# Binding the strands and loops of ArdR with an antibody Fv

The site on the bacterial antirestriction protein ArdR posed a mixed chemical problem. Its strands carried nonpolar side chains, which favor burial, while the neighboring loops offered backbone groups that need hydrogen-bond partners once water is displaced. An antibody Fv had to accommodate both. All structures and outcomes described here came from computational prediction and assessment of the interface, and none was measured.

Target sequence: MDLKTMIDDASRYREQEALVGKGGVVVFFEGEVQGWVNQLRNPEHWRPGCIAIDERGRTWTTIAGSERDGALMWLANHEL

Starting design: VH: QITLKESGPTLVKPTQTLTLTCTFSGFSLSEENETNSWIRQPPGKALEWLASILYDDKPAYNPSLKSRLTVTKDTSKNQVVLTMTNMDPVDTATYYCARLDTQAGYYWGQGTLVTVSS VL: DIQMTQSPSSLSTSVGDRVTITCRASQDVQRFLAWYQQKPGKAPKLLIYDIKRLASGVASRFSGSGSGTDFTFTISSLQPEDVATYFCQQLLSTPFTFGQGTKLEIK

Predicted structure:
Amino acid sequence: MDLKTMIDDASRYREQEALVGKGGVVVFFEGEVQGWVNQLRNPEHWRPGCIAIDERGRTWTTIAGSERDGALMWLANHEL
Amino acid sequence: QITLKESGPTLVKPTQTLTLTCTFSGFSLSEENETNSWIRQPPGKALEWLASILYDDKPAYNPSLKSRLTVTKDTSKNQVVLTMTNMDPVDTATYYCARLDTQAGYYWGQGTLVTVSS
Amino acid sequence: DIQMTQSPSSLSTSVGDRVTITCRASQDVQRFLAWYQQKPGKAPKLLIYDIKRLASGVASRFSGSGSGTDFTFTISSLQPEDVATYFCQQLLSTPFTFGQGTKLEIK
């Protein structure tokens, strides 16, 4: 669950999937890449505790809600 | 400075509907991406989360109370309103409004004691 | 639902003593663990967020630690003004749940 490791993995994932420079976020759960989306939206598609990482290293976490119903919000983990 | 103030009746009879209003100062509900919540505390007991209203006006409710609760937001008045139906003496509690900020912690209003009694 | 269990339920100790309160979650809550102080007749006050981060304006004698499901709140040297009830809360999943509280008194 080390943030530096996830940032490195996100960069590697973007290279492998031809997503470098495409913006969006790479989404992780428990340290494992779950996918890429072009913008941060629809928290209900993700369980609580997912982490999204953009190309600038900014992160968000899905919170509220449940595993069954999905999360209710993306909480920014950085100062806006 | 951000402040929250609860307002509404302090005495309610059994079966009546409680309506509580939270008025915010120091920020605008239309311009903030934060969650506003209602939490209660019966005398001498644990805090209980009741409801939240999210950034897109989507409500979330404690499942044990969902059929009795409605939360709405009025951005023009900078207010969040809780309605709780069919009040019972066991619902006697201090009711707090609170906001969840970007630090994932609550700022709390001062609370209002609501007594449900014949 | 994620249950939060605090220990002890009450504690009586002396000014200057180290105070330790524990909180256990029934499921992993990651970093989404907060501690509040509540004095009689007052609203809760946020002390600690993200397990160990001190809220603005909070004295440095307060601290938090732990991970996953097991969390500890510490007052390094108890002061008279610290008489209060202390609560943990998880903020990962709804319903957002609180510990039952620990009432702290001075002997």

HC and LC mark the binder's heavy and light chains, each numbered sequentially rather than by an antibody scheme. Every trial was made on the baseline, the best design up to that point, and compared with it.

## The surface around Ala64 and Met73

Trial 1 put phenylalanine in place of HC Tyr55, which rested on the target's Met73, and isoleucine in place of LC Leu92, whose backbone hydrogen-bonded to that of the target's Ala64. The variant ranked lower and could not be placed confidently on ArdR. Isoleucine branches close to the backbone and may have distorted CDR-L3, although this trial could not separate that from the loss of the hydroxyl in CDR-H2.

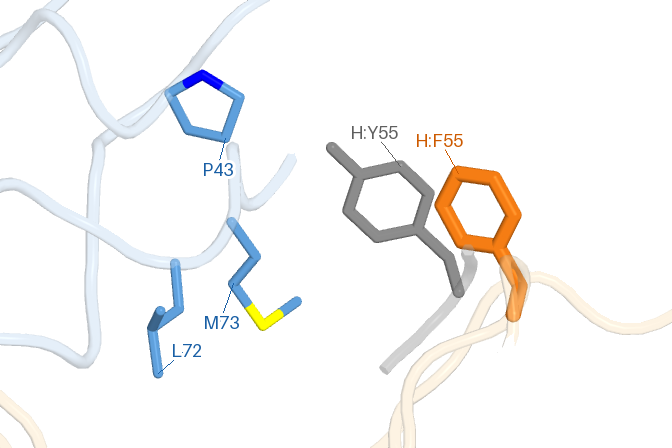
Phenylalanine (orange) in place of HC Tyr55 (gray), overlaid on the earlier pose, with target residues Pro43, Leu72 and Met73 (blue). Throughout, dashed lines are the polar contacts of just the one model drawn; some don't hold up in repeat predictions, and the text doesn't count them.

Trial 2 combined valine in place of HC Leu100, a CDR-H3 residue that grazed the target's Met73, with asparagine in place of LC Leu92, the backbone partner of Ala64. The pair was predicted to impair binding. No reliable pose emerged to explain why, though both edits reduced nonpolar surface.

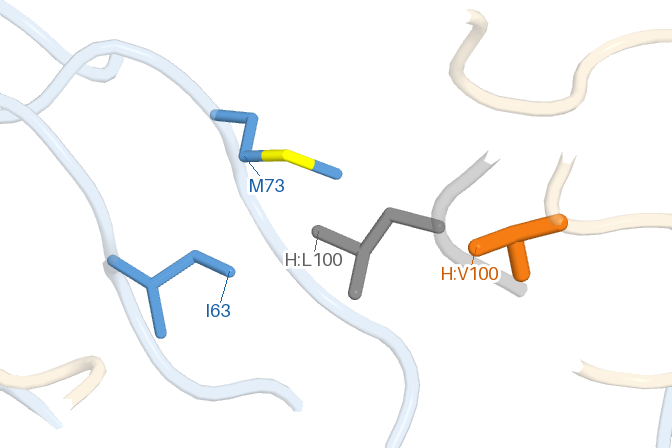
Valine in place of HC Leu100, overlaid on the earlier pose, with target residues Ile63 and Met73.

Trial 3 put methionine in place of LC Phe32, which lay against the target's Thr61 and Ile63, and tyrosine in place of LC Thr94, which touched the target's Ala64 and hydrogen-bonded to the Gly65 backbone. Predicted affinity fell, and the binding geometry became uncertain. A flexible chain may have replaced the flat ring poorly, or tyrosine may have been too large for threonine's position.

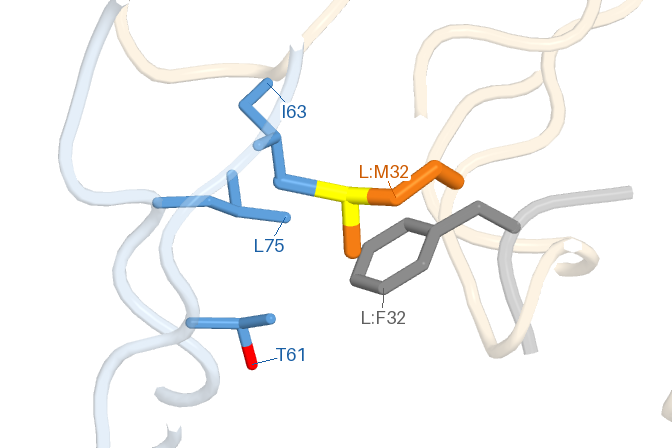
Methionine in place of LC Phe32, with target residues Thr61, Ile63 and Leu75.

## CDR-H3, CDR-H2 and the edge of CDR-L1

Trial 4 introduced phenylalanine in place of HC Thr102 in CDR-H3 and tyrosine in place of LC Asp28 in CDR-L1. Neither old residue touched the target consistently. The variant ranked far higher and became the baseline. The pose shifted, bringing LC Tyr28 against the target's Glu30, HC Lys58 against its Leu72 and LC Leu92 against its Gly49. HC Phe102 had no persistent contact in this model, so the benefit may have come through the repositioning, and the trial alone credited neither edit.

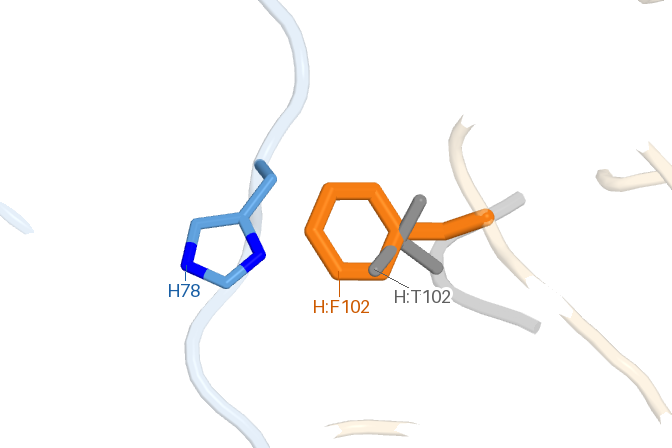
Phenylalanine in place of HC Thr102, with the old binder overlaid on the new pose and target residue His78 drawn.

Trial 5 tested a single edit, phenylalanine in place of HC Tyr55, which lay on the target's Met73. The ranking was essentially unchanged, and tyrosine stayed. The new ring touched Met73 and Leu75, and the hydroxyl appeared dispensable. That cast suspicion on LC Ile92 in trial 1, although the baselines differed.

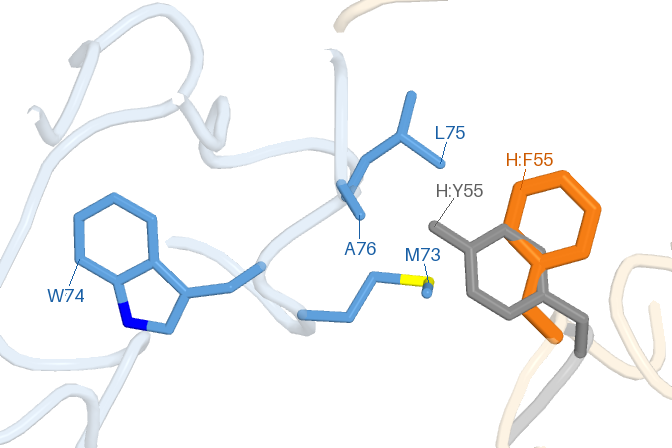
Phenylalanine in place of HC Tyr55, with target residues Met73, Trp74, Leu75 and Ala76.

## The light chain beside Gly65 and Asn77

Trial 6 put lysine in place of LC Thr94. This CDR-L3 threonine sat against the target's Ala64 and hydrogen-bonded to the Gly65 backbone through both its own backbone and its hydroxyl. Predicted affinity fell sharply, and no dependable pose remained. A long, charged side chain probably could not reproduce threonine's close fit to the loop.

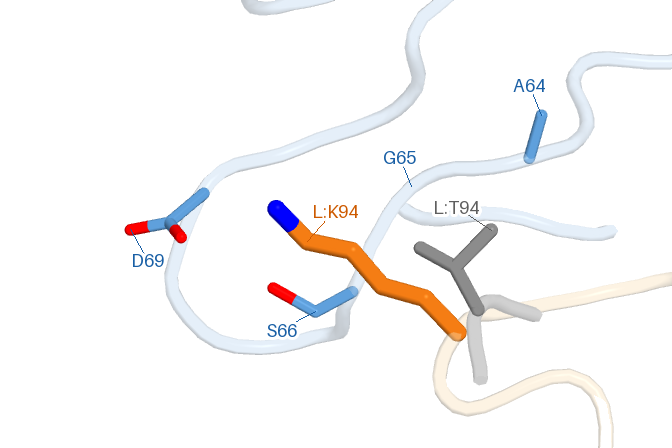
Lysine in place of LC Thr94, with target residues Ala64, Gly65, Ser66 and Asp69.

Trial 7 paired valine in place of LC Arg31, a hydrogen-bond partner of the target's Asn77, with isoleucine in place of LC Phe96, which covered the target's Ala64. The design ranked far lower, and its placement was unresolved. Valine's side chain cannot form hydrogen bonds, and isoleucine lacks the reach of a ring, so either loss could have been responsible.

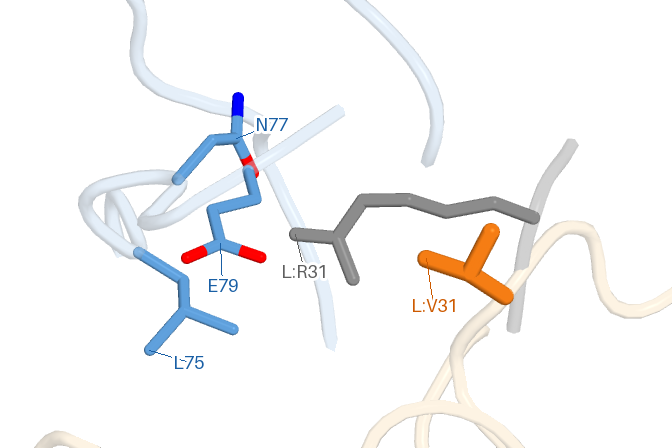
Valine in place of LC Arg31, with target residues Leu75, Asn77 and Glu79.

Trial 8 put proline in place of HC Tyr106, which had no regular partner on the target, and tyrosine in place of LC Phe32, which now spanned the target's Thr61, Ile63 and Leu75. The edits were predicted to impair binding. Yet LC Tyr32 kept those contacts and added hydrogen bonds to Thr61 and Asn77, while LC Leu92 reached Ile63. Proline may have strained CDR-H3, or the new bonds may not have repaid the cost of stripping water from the hydroxyl.

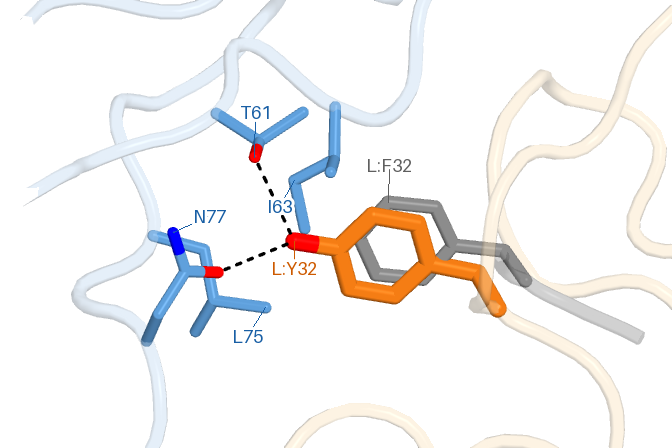
Tyrosine in place of LC Phe32, with target residues Thr61, Ile63, Leu75 and Asn77.

## The heavy chain along Leu72 to Leu75

Trial 9 used tyrosine in place of HC Leu54, which contacted the target's Leu72 and Met73, and histidine in place of LC Arg53, which made a salt bridge with the target's Glu79 and a hydrogen bond to its backbone. Predicted affinity fell. HC Tyr54 added Ala64 to its contacts and HC Asn33 met Leu75, but HC Tyr55 left Met73 and LC His53 no longer engaged the target. Losing the charge pair in CDR-L2 was a plausible cause, as was crowding in CDR-H2.

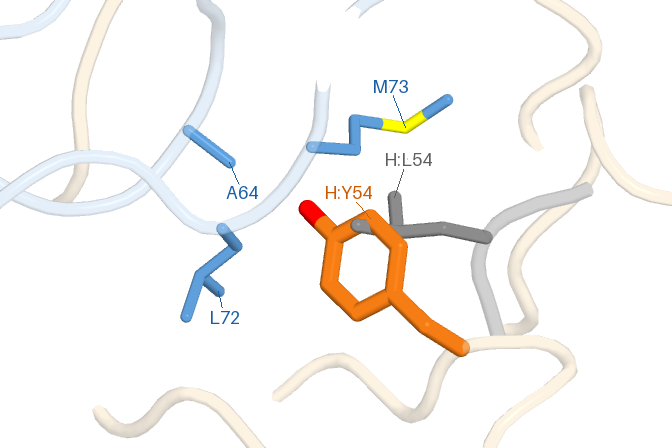
Tyrosine in place of HC Leu54, with target residues Ala64, Leu72 and Met73.

Trial 10 put valine in place of HC Glu34 and alanine in place of HC Thr35, CDR-H1 residues without lasting target contacts. The pair was predicted to improve binding, and both edits entered the baseline. Neither new side chain engaged ArdR, but neighboring HC Asn33 settled against the target's Leu75. The effect was probably indirect, through the shape of the loop.

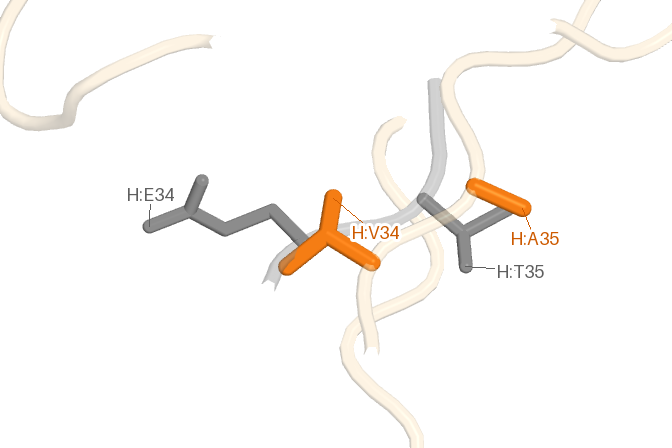
Valine in place of HC Glu34 and alanine in place of HC Thr35, with the old binder overlaid on the new pose and no target residue near enough to draw.

Trial 11 introduced tryptophan in place of HC Asn33, which touched the target's Leu75, and methionine in place of HC Phe102, which by now lay against the target's Ile63, Met73 and Leu75. The variant ranked lower. HC Trp33 spread across Met73, Trp74, Leu75 and Ala76, while HC Met102 kept Ile63 and Met73 but lost Leu75, which HC Gln103 picked up. Broader coverage may not have compensated for the missing CDR-H3 ring, or tryptophan itself may have fitted poorly.

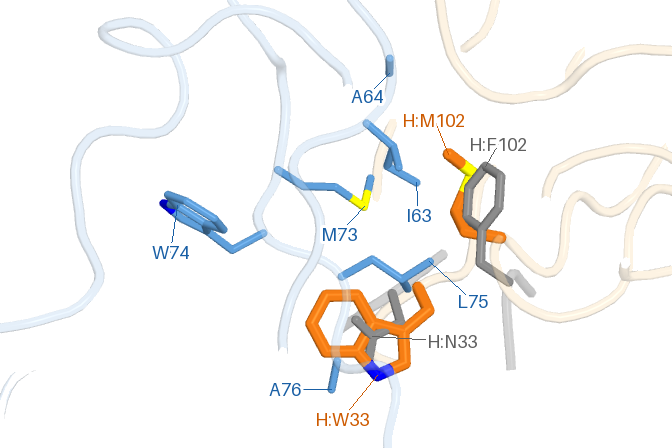
Tryptophan in place of HC Asn33 and methionine in place of HC Phe102, with target residues including Ile63, Met73, Trp74 and Leu75.

## CDR-L1 and CDR-L3

Trial 12 put aspartate in place of LC Tyr28, restoring the starting residue where tyrosine no longer held a consistent contact. Predicted affinity rose, and the edit was carried forward. Aspartate made no stable contact either, so the interface offered no direct explanation. The result did suggest that HC Phe102 had supplied the gain in trial 4.

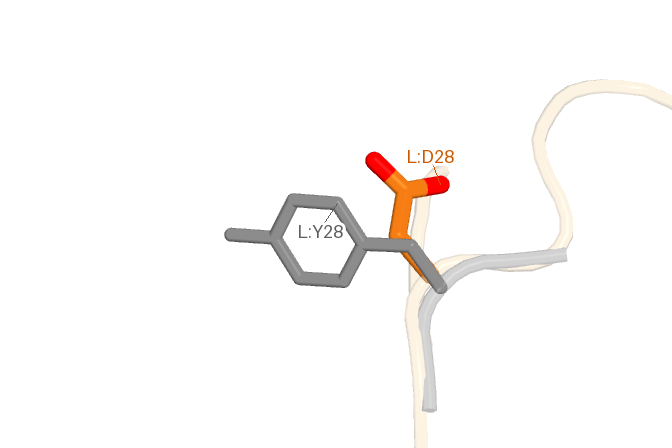
Aspartate in place of LC Tyr28, with no target residue near enough to draw.

Trial 13 tested proline in place of LC Thr94, which still touched the target's Ala64 and hydrogen-bonded to Gly65. The design ranked far lower and yielded no trustworthy pose. Proline has neither a backbone NH nor a hydroxyl. Together with the tyrosine and lysine variants, this suggested that the target loop favored a small side chain with a hydroxyl close to the backbone.

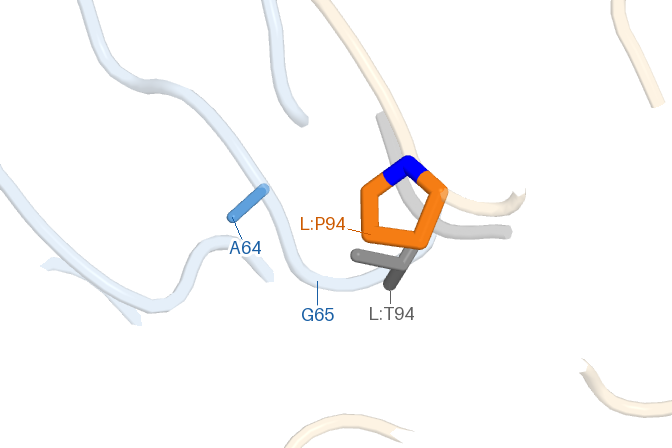
Proline in place of LC Thr94, with target residues Ala64 and Gly65.

## The patch around Ile63 and Leu75

Trial 14 combined tryptophan in place of HC Leu54, which rested on the target's Leu72 and Met73, with tyrosine in place of LC Phe32, which covered its Thr61, Ile63 and Leu75. Predicted affinity fell. HC Trp54 traded Leu72 for Ala64, and LC Tyr32 hydrogen-bonded to Thr61 and Asn77 but lost Ile63. LC Arg31 also came to lie against Asn77, while LC Leu92 left the target's Pro48. The larger side chains may have disturbed the nonpolar fit, though neither was tested alone.

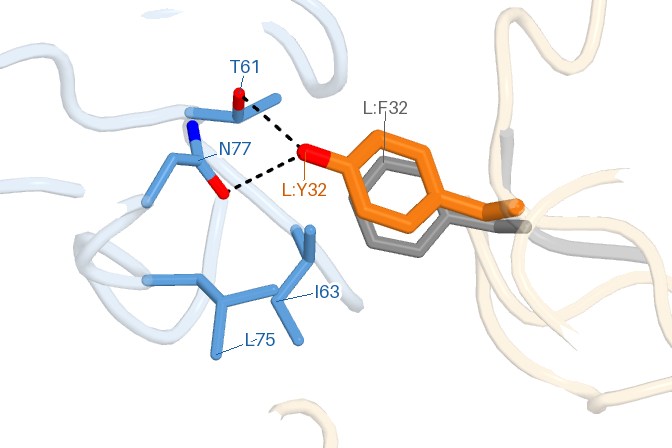
Tyrosine in place of LC Phe32, with target residues Thr61, Ile63, Leu75 and Asn77.

Trial 15 put leucine in place of HC Phe102, which in this baseline touched the target's Ile63 and Leu75. This edit was predicted to impair binding. Leucine kept those partners and added Met73, and HC Gln103 reached the target's His78, but HC Leu54 lost Leu72. Since the threonine and methionine variants had also ranked below their phenylalanine counterparts, a broad, rigid ring probably mattered beyond nonpolar character alone.

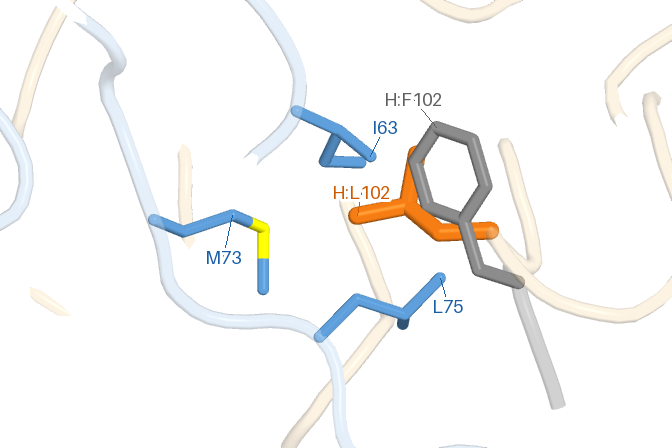
Leucine in place of HC Phe102, with target residues Ile63, Met73 and Leu75.

Trial 16 put glycine in place of HC Asn33, which leaned on the target's Leu75, and leucine in place of LC Gln30, which touched the target's Gly49 and hydrogen-bonded to its backbone. The variant ranked lower. HC Gly33 only brushed Met73 and Leu75, and LC Leu30 stayed on Gly49 without the bond. Met73 gained HC Tyr55 and HC Phe102 as neighbors but lost HC Leu54, and HC Gln103 met Leu75. These rearrangements apparently did not offset the missing hydrogen bond, the reduced CDR-H1 contact, or both.

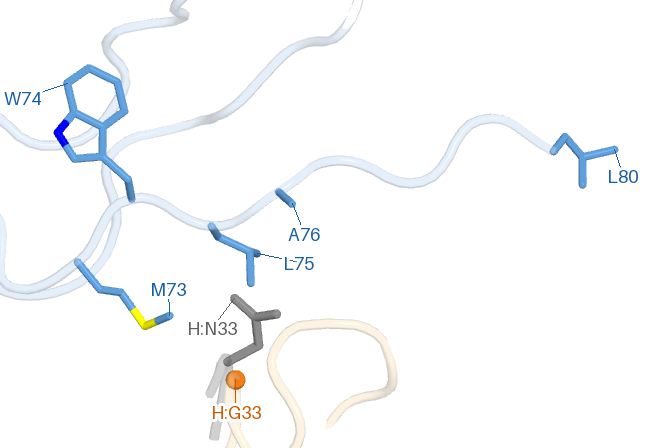
Glycine in place of HC Asn33, with target residues Met73, Trp74, Leu75, Ala76 and Leu80.

## The interface as a whole

The best design was the baseline from trial 12. It carried valine in place of HC Glu34, alanine in place of HC Thr35 and phenylalanine in place of HC Thr102. It ranked far higher than the start, and its interface was predicted with confidence.

Final design: VH: QITLKESGPTLVKPTQTLTLTCTFSGFSLSEENVANSWIRQPPGKALEWLASILYDDKPAYNPSLKSRLTVTKDTSKNQVVLTMTNMDPVDTATYYCARLDFQAGYYWGQGTLVTVSS VL: DIQMTQSPSSLSTSVGDRVTITCRASQDVQRFLAWYQQKPGKAPKLLIYDIKRLASGVASRFSGSGSGTDFTFTISSLQPEDVATYFCQQLLSTPFTFGQGTKLEIK

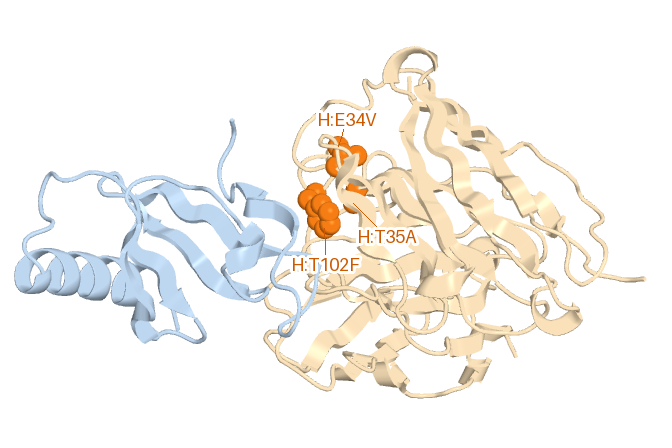
The final complex, with the target in pale blue, the binder in pale orange and side chains that differ from the start as orange spheres.

On ArdR's strands, the predictions favored well-fitted nonpolar side chains: phenylalanines at HC 102 and LC 32 over the target's Ile63 and Leu75, and leucine at HC 54 over its Leu72 and Met73. HC 55 accepted tyrosine or phenylalanine. Valine and alanine at HC 34 and 35 were favored as a pair, with HC Asn33 beside them touching Leu75.

Around that patch, the predictions favored closely placed hydrogen bonds. The clearest case was LC Thr94 at the target's Gly65, flanked by LC Leu92 and LC Phe96 at Ala64. Paired edits gave less certain support for LC Gln30 at the target's Gly49, LC Arg31 at its Asn77 and arginine at LC 53. HC Lys58 and HC Gln103 bonded to the target backbone at Leu72 and Ala76, respectively, but were never varied.

The predictions argued most directly against a long side chain or proline at LC 94 and against giving up the ring at HC 102. More tentatively, they disfavored large aromatics at HC 54, tyrosine or methionine at LC 32, and removal of the light chain's polar contacts. Additional contacts alone were no assurance of higher predicted affinity.